Nanobody design against elongation factor 1-beta

Target, elongation factor 1-beta from Thermoplasmata: MNALNAGLWGRDKMGEVSMTIRIMPDDAGMDMEKLKESVVKVLPDYAKLVGTEEKPIAFGLKALLVKIIMPDQSPDELIDKISTVEHVENAEIQDLSLI

Starting nanobody, numbered sequentially along the chain: QWQLVESGGGLVQAGGSLRLSCTASGFEEVPDIMGWYRQTAGNEREWVAFIRSGGKTNYADSVKGRFTISRDNAKNTVYLQMNSLKPEDTAVYYCATGDDSPWGIILYWGQGTPVTVSS

Backbone model:
Amino acid sequence: MNALNAGLWGRDKMGEVSMTIRIMPDDAGMDMEKLKESVVKVLPDYAKLVGTEEKPIAFGLKALLVKIIMPDQSPDELIDKISTVEHVENAEIQDLSLI
Amino acid sequence: QWQLVESGGGLVQAGGSLRLSCTASGFEEVPDIMGWYRQTAGNEREWVAFIRSGGKTNYADSVKGRFTISRDNAKNTVYLQMNSLKPEDTAVYYCATGDDSPWGIILYWGQGTPVTVSS
């Protein structure tokens, strides 16, 4: 005797993560607004932009902080895309939280 | 333990030149960024120039065209050639190196070398 397959009707939604990506430019004189525009442009559709922030770091360098919400999946494709943007020296996840 | 040892500071007349050097020792791996800050009495340290291990250089606007930073990775040494010196370049010059972290850059400091440019 087979029970009805609950998976047919009730699939739970995937969890989401909130993450902050810290992006370092290659140049102290970088126009951070242009860097932000370039980074936002390469965000895949599954990564929803929450906001951005600039933070002075050292040697005249500023970090661009990008906060996003995305499905709970590997961030590797996202980080790879951001890392290919011109004038991005480094992109790393600073914070990550399940929602 | 790690050290940053500066040398080359001193007294020089306006229009003159000095060459600073800084050698890093005792680091397991010297951080990518090496460079210089300077400080006048009563003020915060201000960055002057930095160079990455790959050779990319950056300068504060106040020193562009007069100062040149270079690096010998085999000797873990950074140099600051200071030309066309002005009285406003008078400061204590600090070697600094930066270790990248998720919270920012952790800076390591030398003890400083004083530079006085007389008019």
């Amino acid at each position: 005797m087979n029970a009805l397959n609950a998976g047919l009707w009730g699939r739970d939604k995937m969890g989401e993560v909130s993450m902050t990506i810290r992006i370092m430019p290659d140049d102290a004189g970088m126009d951070m607004e242009k860097l932000k525009e370039s980074v936002v442009k390469v965000l895949p559709d599954y990564a929803k932009l929450v906001g951005t922030e600039e933070k002075p770091i050292a040697f005249g360098l500023k970090a661009l902080l990008v906060k996003i919400i995305m499905p709970d999946q590997s961030p590797d494709e996202l980080i790879d895309k951001i890392s290919t943007v011109e004038h991005v020296e480094n992109a790393e996840i600073q914070d990550l939280s399940l929602i | 333990q790690w050290q940053l040892v500066e040398s080359g500071g001193g007294l020089v007349q306006a229009g003159g030149s000095l060459r600073l050097s800084c050698t890093a020792s005792g680091f397991e791996e010297v951080p990518d960024i090496m460079g210089w800050y300077r400080q006048t009495a009563g003020n915060e340290r201000e960055w002057v120039a930095f160079i990455r291990s790959g050779g990319k250089t950056n300068y504060a606007d106040s020193v562009k065209g007069r100062f040149t930073i270079s690096r010998d990775n085999a000797k873990n040494t950074v140099y600051l050639q200071m030309n066309s010196l002005k009285p406003e370049d008078t400061a204590v010059y600090y070697c600094a190196t930066g270790d990248d972290s998720p919270w920012g850059i952790i800076l390591y400091w030398g003890q400083g070398t004083p530079v006085t440019v007389s008019s």

All structures and binding effects described here are predicted by computer, and none is measured at the bench.

Trial 1 makes the mutation I33D in CDR1, where the binder's Ile33 rests against target Phe59. The variant ranks far lower than the starting design, which remains the parent sequence. The variant cannot be placed on the target with confidence, probably because a carboxylate is costly to bury against an aromatic ring.

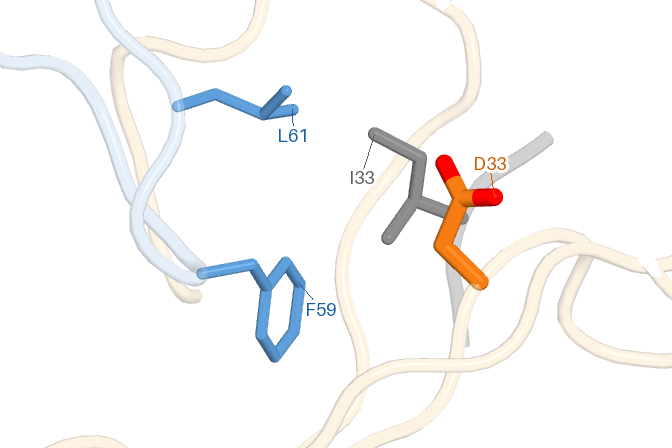
I33D near target Phe59 and Leu61, with the old side chain in gray, the new one in orange and target residues in blue. Only one of the repeated predictions is pictured each time, with dashes for its possible hydrogen bonds; the text follows the consensus of the predictions, so the two can differ.

Trial 2 combines E29R in CDR1 with P102G and G104E in CDR3. Glu29 has no steady target contact, Pro102 lies against target Gln94, and Gly104 only grazes target Arg22 and Ile57. Predicted binding is essentially unchanged, and the mutations are not kept. The backbone of Gly102 gains a hydrogen bond to target Arg22 while that of binder Ser101 loses one, so gains and losses may cancel. Neither new charged residue settles on the target.

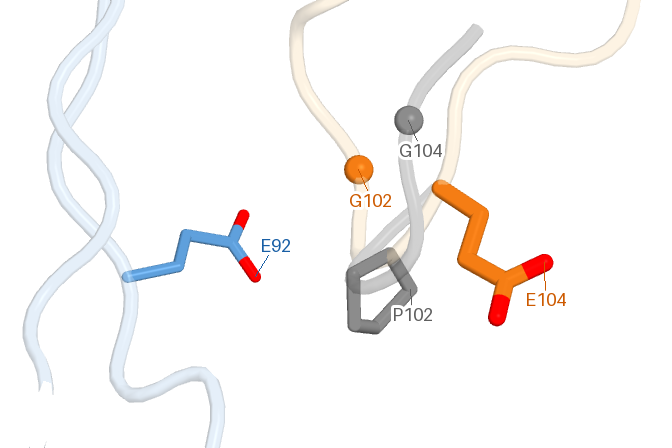
P102G and G104E near target Glu92, with the old binder laid onto the new pose.

Trial 3 tests P102G alone, removing the ring that touches target Gln94. It ranks about level with the parent sequence, so proline stays. The glycine backbone now hydrogen bonds to target Glu92, and binder Ile105 reaches target Leu61. The proline's contact appears replaceable.

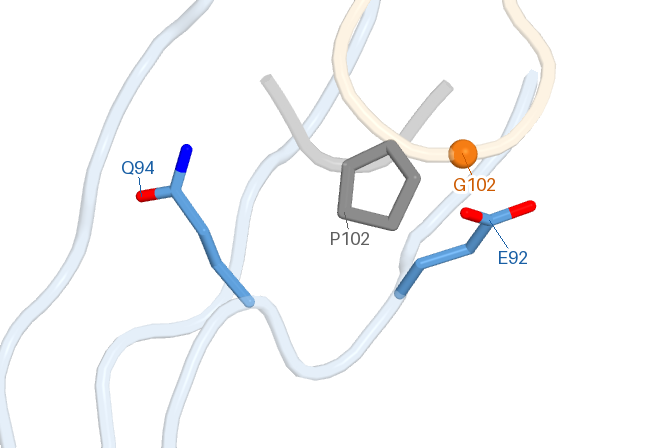
P102G with target Glu92 and Gln94.

Trial 4 introduces R52F in CDR2, where Arg52 hydrogen bonds to the backbone of target Pro25 and lies against target Glu89. The mutation is predicted to improve binding greatly and enters the parent sequence. Phe52 packs against target Asp26, Leu61 and Glu89. Binder Asn58 gains a hydrogen bond to the backbone of target Asp26, and binder Asp32 no longer sits near the like charge of target Glu89. Despite the acidic neighbors, a flat, rigid ring probably fills this space better than a flexible charged chain.

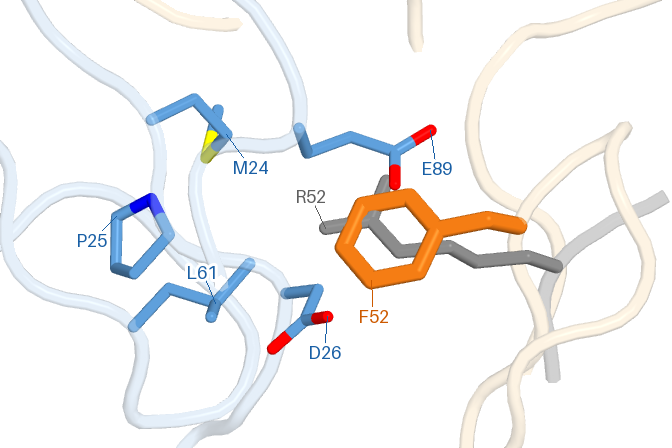
R52F among target Pro25, Asp26, Leu61 and Glu89.

Trial 5 brings together F52R and N58R in CDR2 and I105L in CDR3. Phe52 contacts target Asp26, Leu61 and Glu89. Asn58 hydrogen bonds to the target backbone at Asp26 and Ala28 and touches Asp27, while Ile105 covers target Met24 and Ile57. The combination ranks far lower and is dropped. No reliable binding mode emerges. Undoing R52F likely contributes, but the effects of the three mutations cannot be separated.

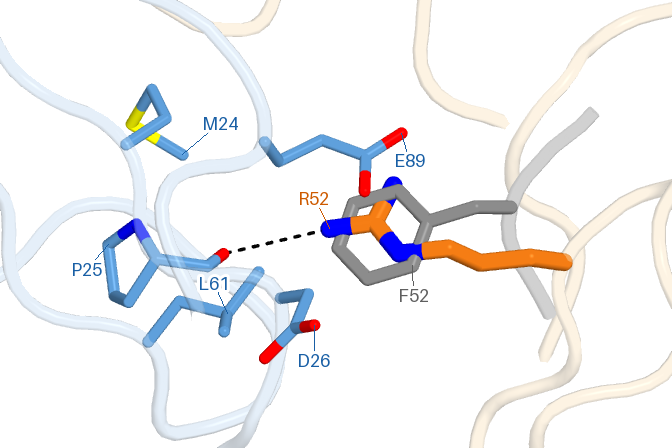
F52R among target Pro25, Asp26, Leu61 and Glu89.

In trial 6, F52K replaces the ring lying against target Asp26, Leu61 and Glu89 with lysine. This is predicted to impair binding severely, and Phe52 is retained. Lys52 forms a salt bridge with target Glu89, but the binder shifts, its Phe50 leaving target Ala28 and its Asn58 losing the bond to the target's Asp26 backbone. Charge pairing apparently cannot replace the way the ring seats CDR2.

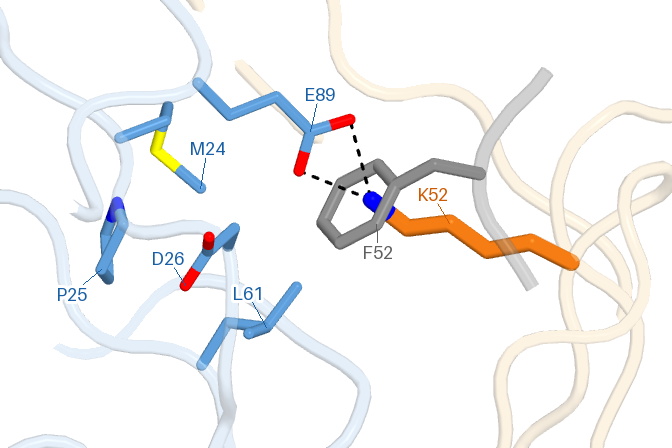
F52K beside target Asp26, Leu61 and Glu89.

Trial 7, F50Y, adds a hydroxyl to the CDR2 ring that sits on target Ala28, Phe59 and Leu61. The variant ranks much lower and is set aside. Tyr50 keeps those contacts and hydrogen bonds to the Ala28 backbone, but the binder's framework residue Trp47 loses contact with target Ala28 and Gly60. Making room for the hydroxyl may disturb a closely fitted patch.

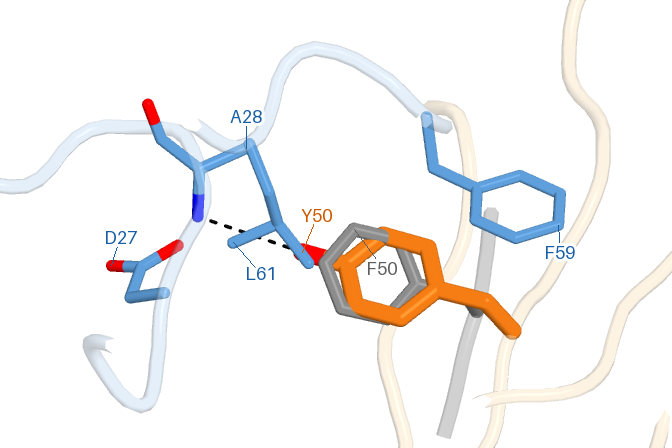
F50Y with target Asp27, Ala28, Phe59 and Leu61.

Trial 8 changes CDR3 with G98L, W103N and I105Y. Neither Gly98 nor Trp103 consistently touches the target, whereas Ile105 meets target Met24 and Ile57. The variant ranks higher and becomes the parent sequence. Leu98 now reaches target Ile57, Tyr105 spans target Arg22, Met24 and Ile57, and Asn103 finds no lasting partner. Broader coverage of the target's strands plausibly outweighs losses such as the contact of binder Phe52 with target Leu61, though no single mutation can be credited.

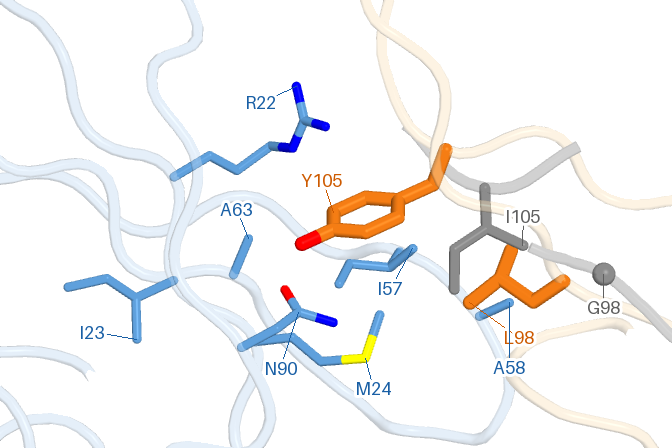
I105Y and G98L near target Arg22, Met24, Ile57 and Ala58.

Trial 9 applies F50M to the ring contacting target Ala28, Phe59 and Leu61. It is predicted to impair binding, so the parent sequence stands. Met50 holds on to target Phe59 alone, suggesting that a slender hydrophobic chain covers too little of this patch.

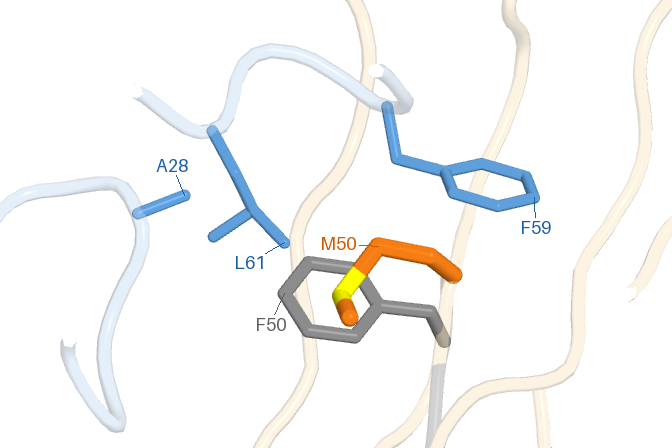
F50M with target Ala28, Phe59 and Leu61.

Trial 10, F50I, puts a branched side chain in place of the same ring on target Ala28, Phe59 and Leu61. The result ranks far lower and is discarded. Ile50 keeps target Phe59 and Leu61, but neither it nor binder Trp47 reaches target Ala28, and binder Asn58 loses its bond to the target's Asp26 backbone. Other contacts appear, so contacts alone do not explain why isoleucine fares worse than methionine. Branching near the backbone may fit poorly here.

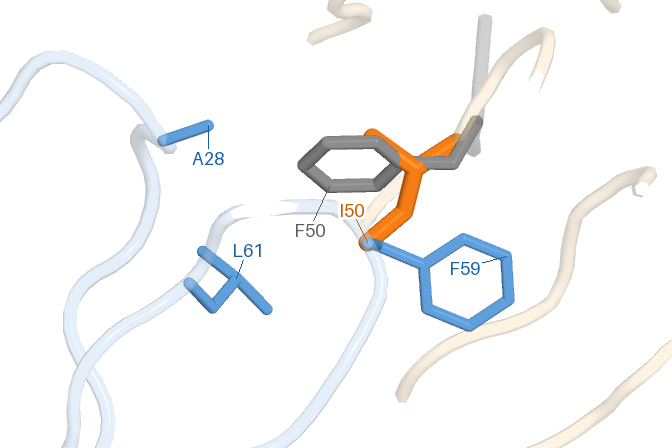
F50I with target Ala28, Phe59 and Leu61.

Trial 11 makes D100Y in CDR3. Asp100 forms a salt bridge with target Arg22 but also lies close to the negative charge of target Glu92. The mutation is predicted to improve binding and is carried forward. Tyr100 lies on target Met24 and Asn90, and binder Tyr105 gains contact with target Ala63. Added packing and relief from repulsion probably outweigh the lost salt bridge.

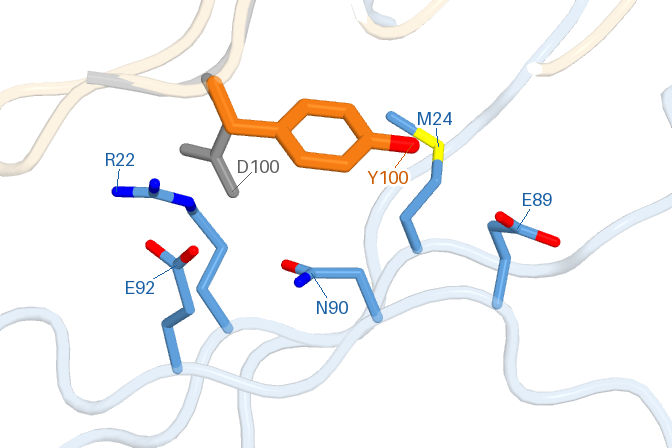
D100Y among target Arg22, Met24, Asn90 and Glu92.

Trial 12 joins I33T and G35L in CDR1 with K56A in CDR2. Ile33 rests on target Phe59, which Gly35 just brushes, and Lys56 lies against target Asp26 in a salt bridge. This variant ranks far lower, leaving the parent sequence unchanged. Its position on the target is uncertain. Added polarity or crowding at Phe59, or loss of the salt bridge, could each be responsible.

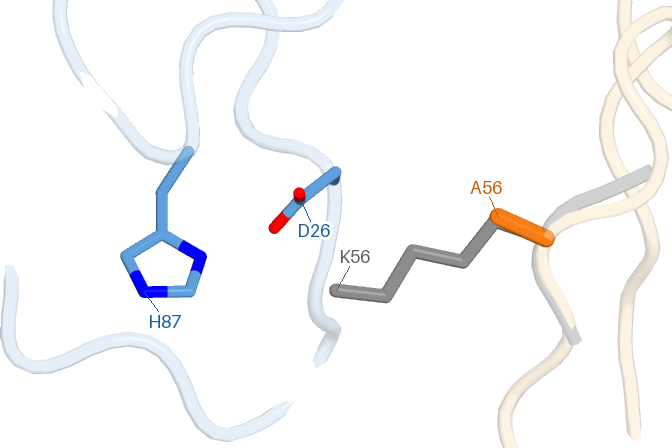
K56A near target Asp26 and His87, with the variant laid onto the earlier design's pose.

Trial 13 tests G54S at a CDR2 glycine with no regular target contact. The variant ranks lower and is not adopted. Ser54 gains a hydrogen bond to target Glu89, so the contacts do not account for the drop. The loop may prefer a backbone shape that comes more easily to glycine.

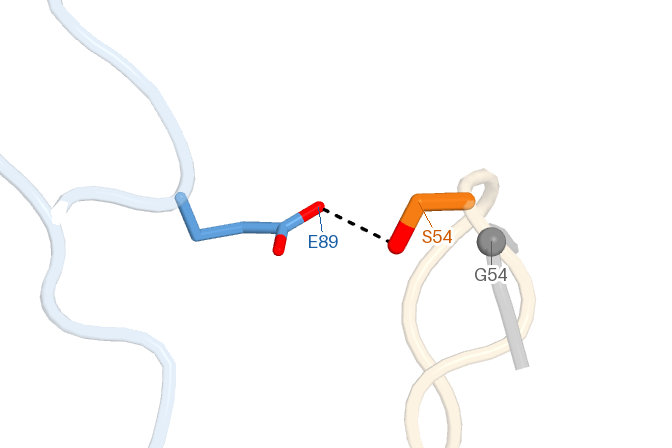
G54S beside target Glu89.

In trial 14, N58K replaces the CDR2 amide that hydrogen bonds to the target backbone at Asp26 and Ala28. It is predicted to impair binding greatly, and Asn58 stays. Lys58 instead lies against target Asp27 and forms a salt bridge with it, while binder Trp47 loses target Gly60. A short amide matched to the backbone seems to be worth more than this charge pair.

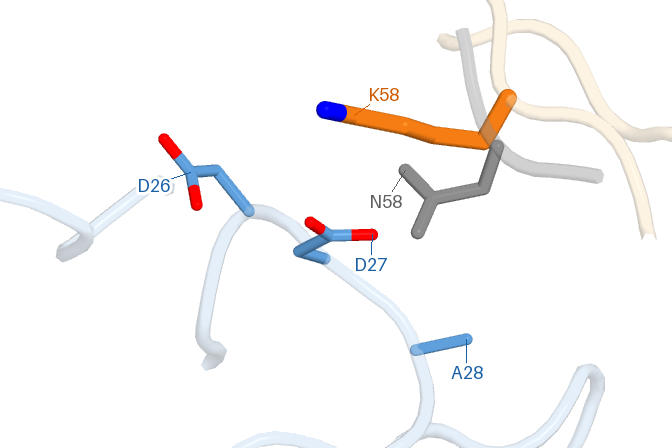
N58K with target Asp26, Asp27 and Ala28.

Trial 15, F50E, places an acid where Phe50 meets target Ala28, Phe59 and Leu61. It ranks far below the parent sequence and is dropped. No dependable complex is predicted. The likely cause is the loss of the ring together with the cost of burying a charge among nonpolar side chains.

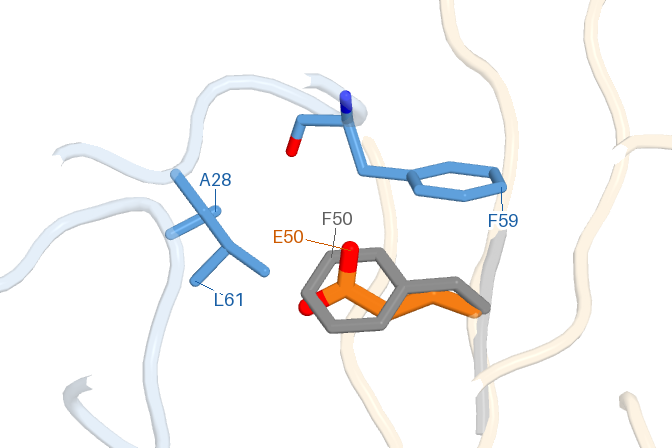
F50E near target Ala28, Phe59 and Leu61, with the variant laid onto the earlier design's pose.

In trial 16, F52H puts histidine in place of the CDR2 phenylalanine that rests against target Asp26 and Glu89. The variant ranks lower, and the parent sequence keeps Phe52. His52 holds both contacts and adds a hydrogen bond to the backbone of target Asp26. In CDR3, binder Leu98 reaches target Phe59, and binder Tyr105 gains a hydrogen bond to the backbone of target Ile57 but no longer lies against target Arg22, Met24 or Ala63. The smaller, more polar ring may seat the binder differently, with the new bonds failing to make up for the lost packing.

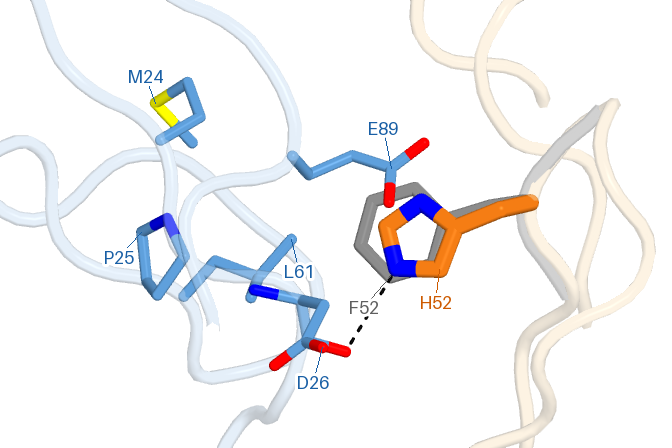
F52H among target Pro25, Asp26, Leu61 and Glu89.

Trial 17 combines F50P, F52I and Y105Q. Phe50 touches target Ala28, Phe59 and Leu61, and Phe52 touches target Asp26 and Glu89. Tyr105 covers target Arg22, Met24, Ile57 and Ala63, with a hydrogen bond to Arg22. Together the mutations are predicted to impair binding sharply, and none is kept. Pro50 retains only target Phe59, Gln105 retains only target Ile57, and Ile52 sits against target Asp26 and Asp27. Losing so much aromatic surface probably explains the drop, although each mutation's share is unknown.

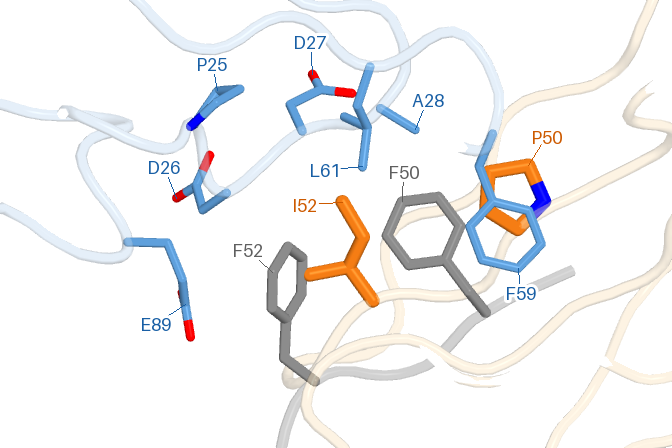
F52I and F50P among target Asp26, Asp27, Ala28, Phe59, Leu61 and Glu89.

The best design overall comes from trial 11. It carries R52F, G98L, D100Y, W103N and I105Y, ranks far higher than the starting nanobody, and has a confidently predicted interface.

Final sequence: QWQLVESGGGLVQAGGSLRLSCTASGFEEVPDIMGWYRQTAGNEREWVAFIFSGGKTNYADSVKGRFTISRDNAKNTVYLQMNSLKPEDTAVYYCATLDYSPNGYILYWGQGTPVTVSS

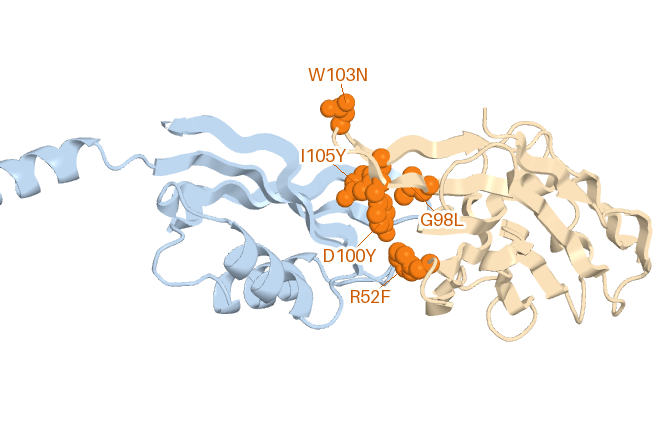
The whole final complex, with the target in pale blue, the binder in pale orange and the side chains that differ from the start as orange spheres.

The predictions favor a binder that surrounds target Phe59 with nonpolar surface, supplied here by Ile33, Tyr37, Trp47, Phe50 and Ala96, with Tyr37 also hydrogen bonding to the Phe59 backbone. Binder position 50 is particularly selective, preferring phenylalanine even to tyrosine, methionine or isoleucine. Along the target loop from Asp26 to Ala28, the favored binder residues are phenylalanine at 52 and a backbone-bonding asparagine at 58, with glycine kept nearby at 54. Binder Lys56 pairs with target Asp26, though its contribution is not tested alone.

In CDR3, the predictions favor large uncharged side chains over target Arg22, Met24, Ile57 and Asn90. Binder Tyr100 is supported on its own, and Leu98 and Tyr105 as part of a combination. The changes to avoid are acids facing target Phe59, smaller or more polar replacements for the rings at binder positions 50 and 52, and lysines at 52 or 58 that gain a salt bridge at the expense of packing or backbone hydrogen bonds.